Interviewer: The target is a TnsA endonuclease N-terminal domain-containing protein from Alteromonadales, and the starting design is a 75-residue minibinder.

Target sequence: MKGKTKTAKHRSKFTINFYSHLNKCHMWCESFLEMNYALTLEFDESVKSYCTQPEYFSVYGKRYTPDFLIEYKSGYSDYVEVKHTHFIDDDFFSLHHLRKEVIYQHNRHELMLVSELDLDSKIISNYELLRPYKQIDVEPITPLLVKLPRKLTLKRLEFYISKHSNGTRAHAWALVAHQFFDFDARFNLGPDTLLMRRLG

Starting design: MREERRRDIAMIEKLISLLEKGKVKEFVKEHNDYFGGKPIPGYLVTIDPDADDDDDLLINEFITFLKNQLRRLRR

Folding the sequences together gives this model.
Amino acid sequence: MKGKTKTAKHRSKFTINFYSHLNKCHMWCESFLEMNYALTLEFDESVKSYCTQPEYFSVYGKRYTPDFLIEYKSGYSDYVEVKHTHFIDDDFFSLHHLRKEVIYQHNRHELMLVSELDLDSKIISNYELLRPYKQIDVEPITPLLVKLPRKLTLKRLEFYISKHSNGTRAHAWALVAHQFFDFDARFNLGPDTLLMRRLG
Amino acid sequence: MREERRRDIAMIEKLISLLEKGKVKEFVKEHNDYFGGKPIPGYLVTIDPDADDDDDLLINEFITFLKNQLRRLRR
């Protein structure tokens, strides 16, 4: 007996619109899993741009549109299917492999599969905390970066910015959001978070 | 803006409570009355007013999302 599956009507009952700072446009997602994945792309320094619902492919006579297309700074691109493991079974894997093969034969790009197991909830929570700061222009204070130690706490960064510029606490958080520093996002982002200045 | 931020926090706390109690129809109504056309800061979440299913996965994902927004707004 085959179990009941979620209908498309249930998933189409809500949408999430957000502004993508990488792409400088609004993105539409139909699940929290897609939204959370997009958030990780916003904080992935290797990603140049991405879009949702890129071009479609014909896979043995049926139309398939991947959830994402990612363009990396390296020049590579990947398509991504985002699916919760609750909806992954043998039929899905078989279909995914066919889709992967067709896409590769068309343009030599990979079709990746991402599930909730690939996304860390603490990392997502820290990225949610940082996301609003991406809108802050940090260009006026980037000349100060060369004088900073390579390793310091977020609290020390806040102090340094406020003492040596017209910047505020928000500018310190914006520097982190713009990826001028690395930190271990698996732990709560806060004043004692250790930052490693990125050498670039 | 500080007064609006305080009202947003209170509404999100209410929405989380409704979901934790399984009151999905009340959650949809309260969300749509308050956020229907007004973003939770950074996100515009649109919910079909007729949504009333008991999808535990979706409910838990929504709670997690709301808690993340609460953490951000309380900061």
């Amino acid at each position: 007996m085959k179990g009941k599956t979620k209908t498309a009507k249930h998933r189409s009952k809500f949408t999430i619109n957000f502004y993508s700072h990488l792409n400088k446009c609004h993105m539409w997602c139909e699940s929290f899993l897609e939204m959370n994945y997009a958030l990780t792309l916003e904080f992935d320094e290797s990603v140049k741009s991405y879009c949702t619902q890129p071009e479609y492919f014909s896979v043995y006579g049926k139309r398939y549109t991947p959830d994402f297309l990612i363009e990396y700074k390296s020049g590579y691109s990947d398509y991504v299917e985002v699916k919760h493991t609750h909806f992954i079974d043998d039929d899905f894997f078989s279909l995914h492999h066919l889709r992967k093969e067709v896409i590769y034969q068309h343009n030599r790009h990979e079709l990746m599969l991402v599930s909730e197991l690939d996304l860390d909830s603490k990392i997502i929570s820290n990225y949610e905390l940082l996301r609003p700061y991406k809108q802050i222009d940090v260009e006026p204070i980037t000349p100060l970066l060369v004088k900073l130690p390579r390793k310091l706490t977020l609290k020390r960064l806040e102090f340094y910015i406020s003492k040596h510029s017209n910047g505020t606490r928000a500018h310190a958080w914006a520097l982190v959001a713009h990826q001028f520093f690395d930190f271990d996002a698996r732990f709560n982002l806060g004043p004692d978070t250790l930052l490693m200045r990125r050498l670039g | 803006m500080r007064e609006e931020r305080r009202r947003d926090i209170a509404m999100i706390e209410k929405l989380i409570s409704l979901l934790e109690k399984g009151k999905v129809k009340e959650f949809v109504k309260e969300h749509n009355d308050y956020f229907g056309g007004k973003p939770i800061p950074g996100y515009l979440v649109t919910i079909d007013p007729d949504a009333d299913d008991d999808d535990d996965l979706l409910i838990n994902e929504f709670i997690t999302f709301l808690k993340n927004q609460l953490r951000r707004l309380r900061r």

How does the binder sit?

Designer: A binder strand pairs with the target, with Leu44, Thr46 and the adjoining Asp48 making backbone hydrogen bonds to target Asn17, Thr15 and Lys13. Just before it, binder Tyr43 nestles among target Ile16, Phe18, Met35, Glu128 and Arg131. The binder's third helix crosses target Phe32 and Met35, then brings its own Asn68 and Arg71 to target Ser125. The binder ends with Arg75, beside target Tyr133 and Trp173. All structures and binding outcomes here come from computation, not from measurement.

Interviewer: Each trial makes a swap in the parent sequence, meaning the best design so far. What does Arg71Ile do?

Designer: It ranks worse. Arg71, in the binder's third helix, hydrogen-bonds to target Asn126 and to the backbone and side chain of Ser125, while leaning on Leu129. Isoleucine keeps only the Leu129 contact, so losing those polar links is the likely cost.

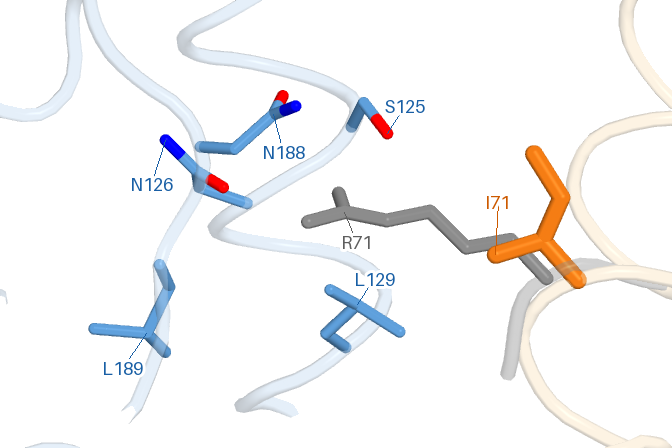
Arg71Ile, with the old side chain gray, the new one orange, and target Ser125, Asn126, Leu129, Asn188 and Leu189 blue. Only one of the repeated predictions is pictured each time, with dashes for its possible hydrogen bonds; the discussion ignores those that don't recur across predictions.

Interviewer: What about Asn68Lys, a turn earlier in that helix?

Designer: That is a far poorer predicted binder. Lysine still touches target Glu128 but gives up asparagine's hydrogen bond and packing with Ser125, perhaps being too long to fit there. Binder Leu58 also loses target Phe32, and binder Arg75 loses its hydrogen bond to target Tyr133.

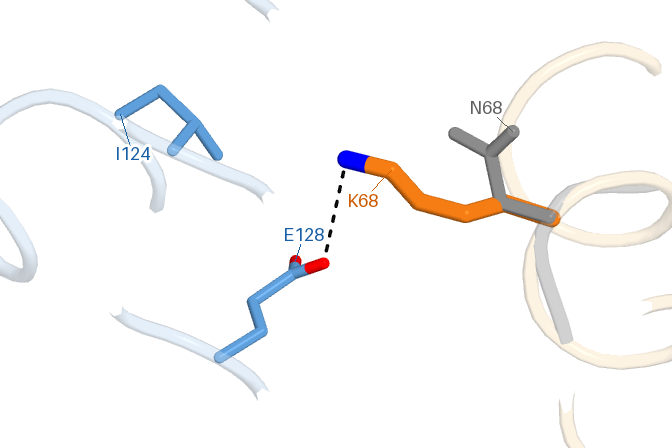
Asn68Lys near target Ile124 and Glu128, with the old binder laid onto the new pose.

Interviewer: And Tyr43Gln, in the loop before the strand?

Designer: It is predicted to bind more weakly. Of tyrosine's broad set of contacts, including a hydrogen bond to target Glu128, glutamine retains only Met35. Binder Val45 and Leu58 also part from target Ile16 and Phe32. Binder Arg71 gains a hydrogen bond to the target's Leu189 backbone, which apparently cannot make up for the missing ring.

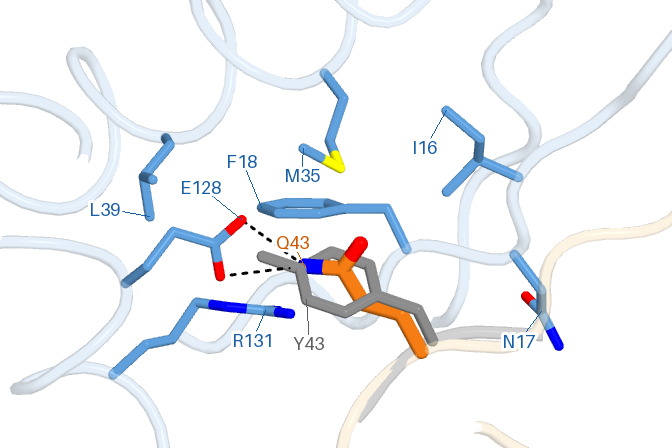
Tyr43Gln among target Ile16, Phe18, Met35, Glu128 and Arg131.

Interviewer: How does Arg71Val fare?

Designer: It ranks far worse. Valine touches target Leu129 but makes none of arginine's hydrogen bonds. In addition, binder Asn68 comes away from target Ser125, and binder Leu58 from target Phe32. A short, branched side chain, poorly suited to helices, may unsettle its neighbours.

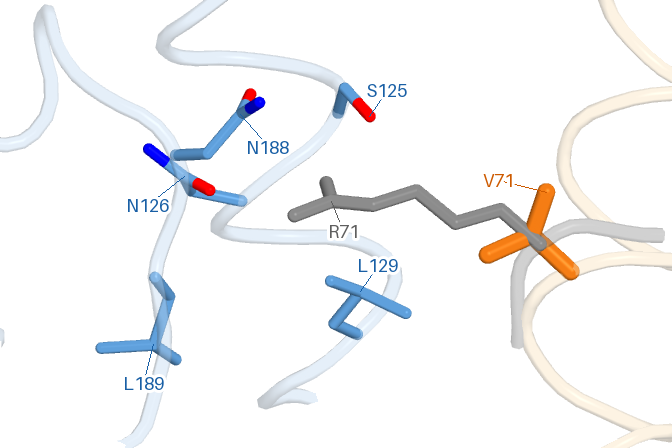
Arg71Val beside target Ser125, Asn126 and Leu129.

Interviewer: What happens with Arg71His?

Designer: The result is a poorer predicted binder. Histidine can form hydrogen bonds, but it seems to lack the reach for target Ser125 and Asn126, and keeps only Leu129. Its losses match valine's, so the contacts don't explain the smaller penalty.

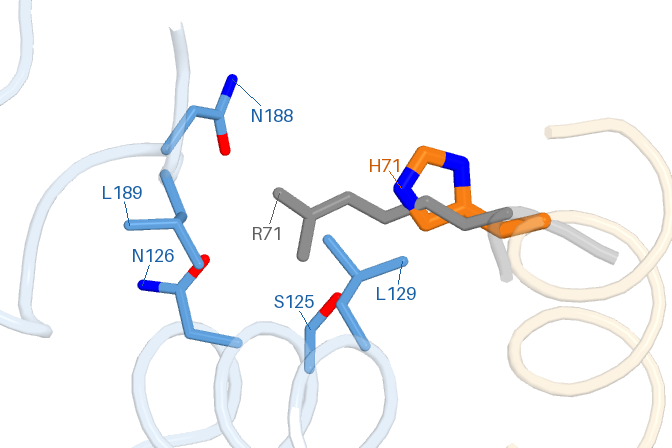
Arg71His with target Ser125, Asn126 and Leu129.

Interviewer: And Arg75Asn, at the binder's tail?

Designer: It ranks better and becomes the parent sequence. Arginine puts its positive charge close to target Arg169. Asparagine hydrogen-bonds to that residue instead, while preserving the bond to target Tyr133 and the packing against Leu129 and Trp173. Trading repulsion for a hydrogen bond plausibly accounts for the gain.

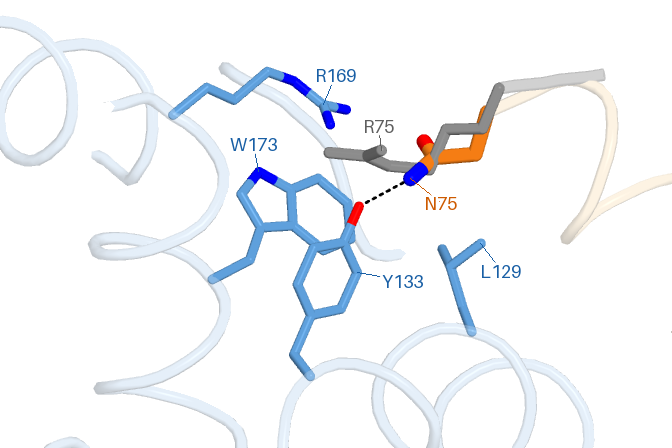
Arg75Asn among target Leu129, Tyr133, Arg169 and Trp173.

Interviewer: With Asn75 in the binder, what does Arg71Glu do?

Designer: It is predicted to bind far more weakly. Glutamate hydrogen-bonds to the side chain of target Ser125 but loses that residue's backbone and Asn126. Binder Asn68 also loses its bond to target Ser125 and its contact with Glu128. Glutamate is a shorter hydrogen-bond acceptor, and all the swaps here suggest a preference for a long donor.

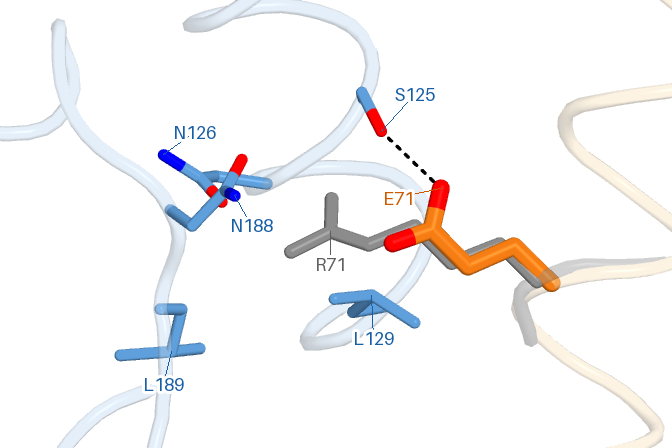
Arg71Glu near target Ser125, Asn126 and Leu129.

Interviewer: What about Val45Leu, in the strand?

Designer: The ranking is about the same, so valine stays. Valine rests against target Ile16, whereas leucine meets Phe14. One hydrophobic contact seems to substitute for the other.

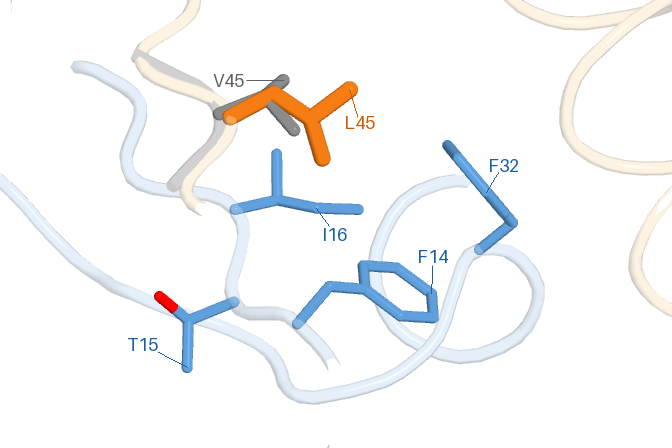
Val45Leu beside target Phe14, Thr15, Ile16 and Phe32.

Interviewer: And Asp48Thr, just past the strand?

Designer: It comes out roughly level and is not kept. Both residues pair with the backbone of target Lys13. Threonine replaces aspartate's packing there with a further hydrogen bond to that backbone, apparently an even exchange.

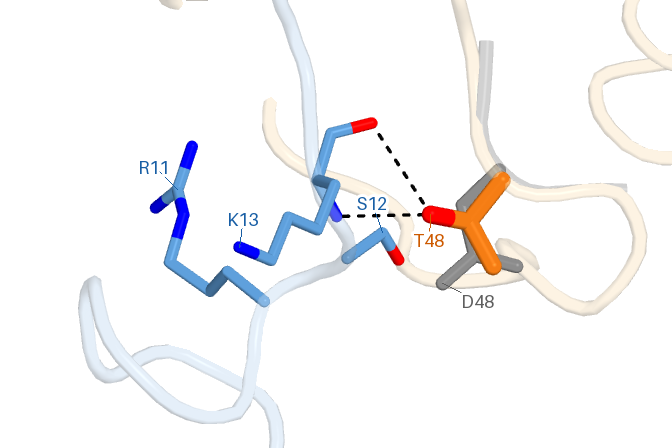
Asp48Thr alongside target Arg11, Ser12 and Lys13.

Interviewer: How does Asp54Phe fare, in the loop before the third helix?

Designer: It is a better predicted binder, and the swap joins Arg75Asn in the parent sequence. Neither aspartate nor phenylalanine makes lasting contact with the target, so the contacts don't explain this. Removing a charge from a very acidic loop might alter its shape, but that is conjecture.

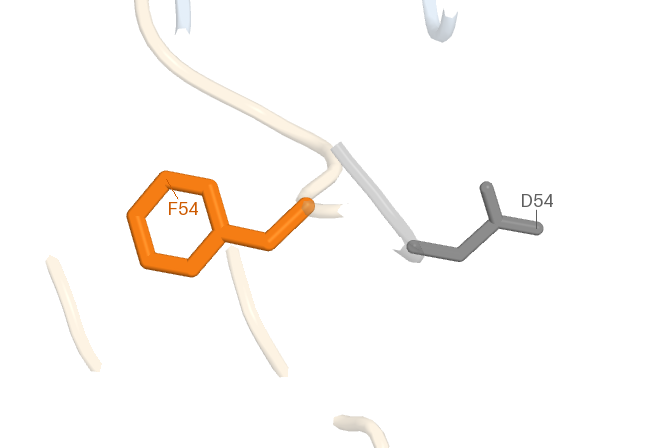
Asp54Phe, with no target residue close enough to be drawn.

Interviewer: What does Leu44Thr do?

Designer: It ranks about the same, and leucine remains. This strand position meets target Asn17 through a backbone hydrogen bond, which threonine supplies too.

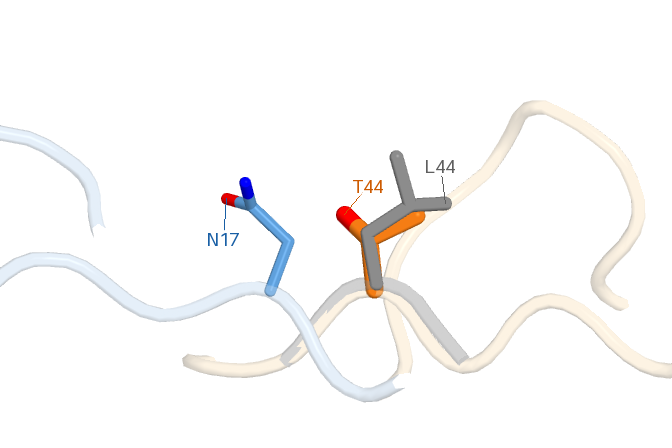
Leu44Thr opposite target Asn17.

Interviewer: And Tyr43Phe?

Designer: Predicted binding is essentially unchanged, so tyrosine stays. The ring still lies against target Ile16, Phe18 and Met35, though without the hydroxyl it no longer engages Glu128. Binder Asn68 picks up a hydrogen bond to that glutamate, while binder Arg71 slips off target Leu129. Set beside the glutamine trial, this suggests that the ring matters more than the hydroxyl.

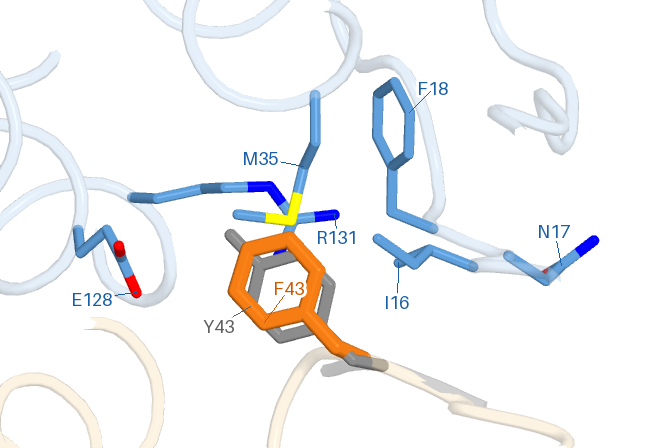
Tyr43Phe among target Ile16, Phe18, Met35, Glu128 and Arg131.

Interviewer: What about Asp52Glu?

Designer: It ranks on a par with the parent sequence and is not carried forward. The swap lengthens a loop side chain without changing its charge, and neither version settles against the target.

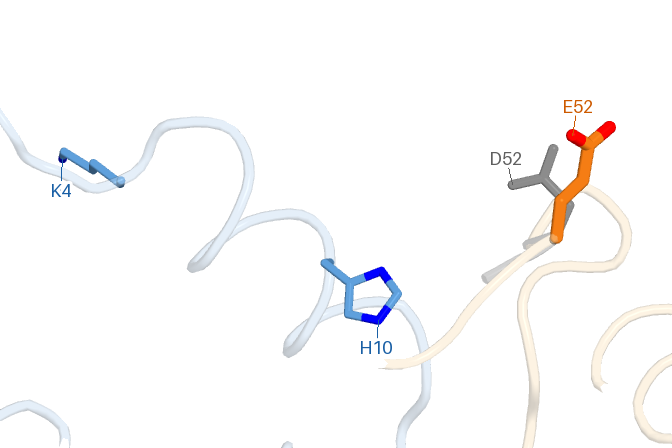
Asp52Glu with target Lys4 and His10.

Interviewer: How does Thr46Leu compare?

Designer: It is about as good a predicted binder, so threonine is retained. Leucine preserves the strand's backbone bond to target Thr15 and adds contact with Trp28. Extra hydrophobic contact does not always move the ranking.

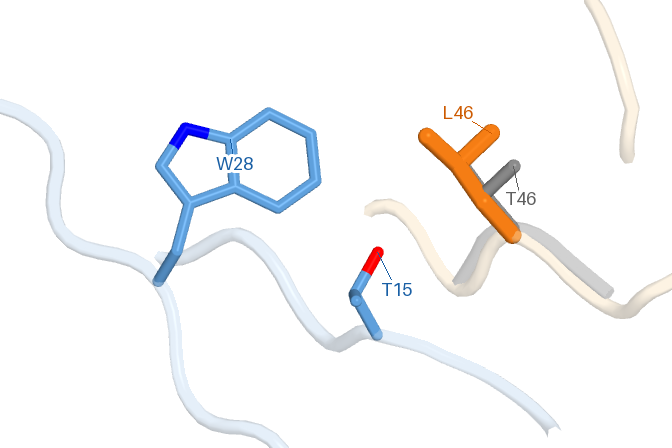
Thr46Leu beside target Thr15 and Trp28.

Interviewer: And Arg72Val, in the third helix?

Designer: It is predicted to bind more tightly and enters the parent sequence. Arginine lies against target Pro132, whereas valine tucks against Glu128 and Leu129. A compact nonpolar side chain probably fits this face of the target helix more snugly.

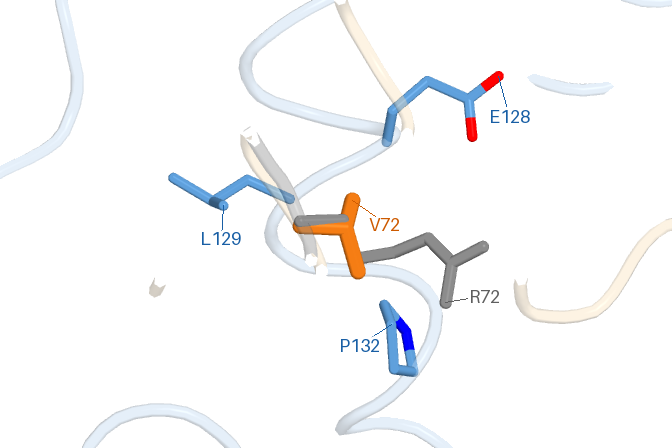
Arg72Val near target Glu128, Leu129 and Pro132.

Interviewer: What happens with Leu44Ile?

Designer: The ranking hardly moves, and leucine stays. The backbone bond to target Asn17 persists, as it does with threonine, which suggests that this position works mainly through its main chain.

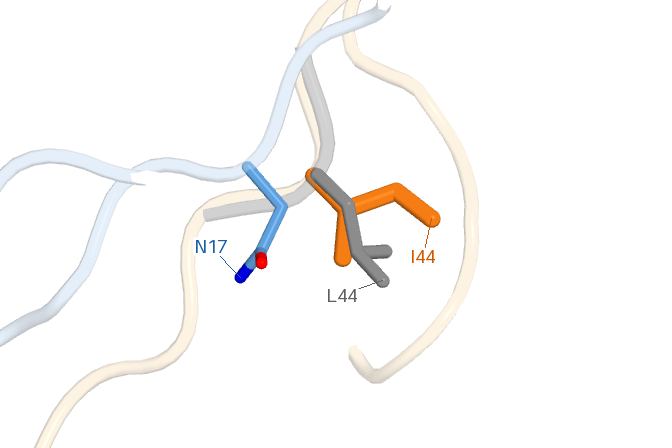
Leu44Ile opposite target Asn17.

Interviewer: Which design is best overall?

Designer: Asp54Phe+Arg72Val+Arg75Asn, which ranks far better than the start and has a confidently predicted interface.

Its sequence: MREERRRDIAMIEKLISLLEKGKVKEFVKEHNDYFGGKPIPGYLVTIDPDADDFDDLLINEFITFLKNQLRVLRN

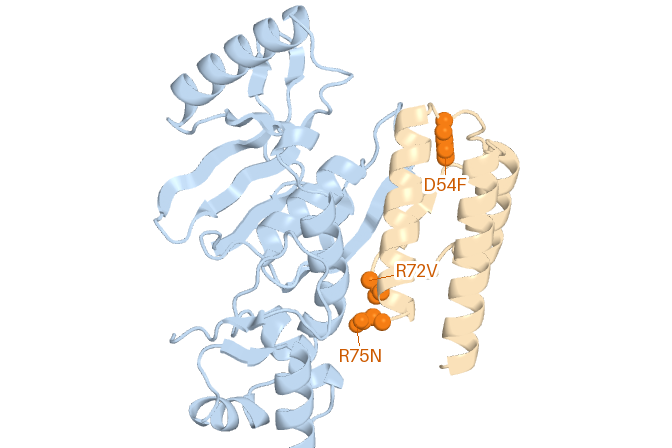
The whole final complex, target pale blue and binder pale orange, with the side chains from Asp54Phe+Arg72Val+Arg75Asn as orange spheres.

Interviewer: So what does this target want from a binder?

Designer: The predictions favor an aromatic ring at binder position 43, against target Ile16, Phe18 and Met35. They also favor binder Asn68 and Arg71 for hydrogen bonding around target Ser125 and Asn126. Nearby, they prefer a compact hydrophobic residue at binder position 72 and a neutral hydrogen-bonding one at 75. Phenylalanine is favored over aspartate at binder position 54, for unclear reasons.

Binder positions 44, 46 and 48 supply backbone pairing and tolerate the swaps tried. Binder Leu58, Glu61, Phe62 and Phe65 cover target Phe32, and binder Leu57 meets target His84 and Phe87, though no trial varies them.

The changes to avoid in the binder are removing the ring at 43, putting lysine at 68, shortening Arg71 or reversing its charge, and leaving a positive side chain beside target Arg169.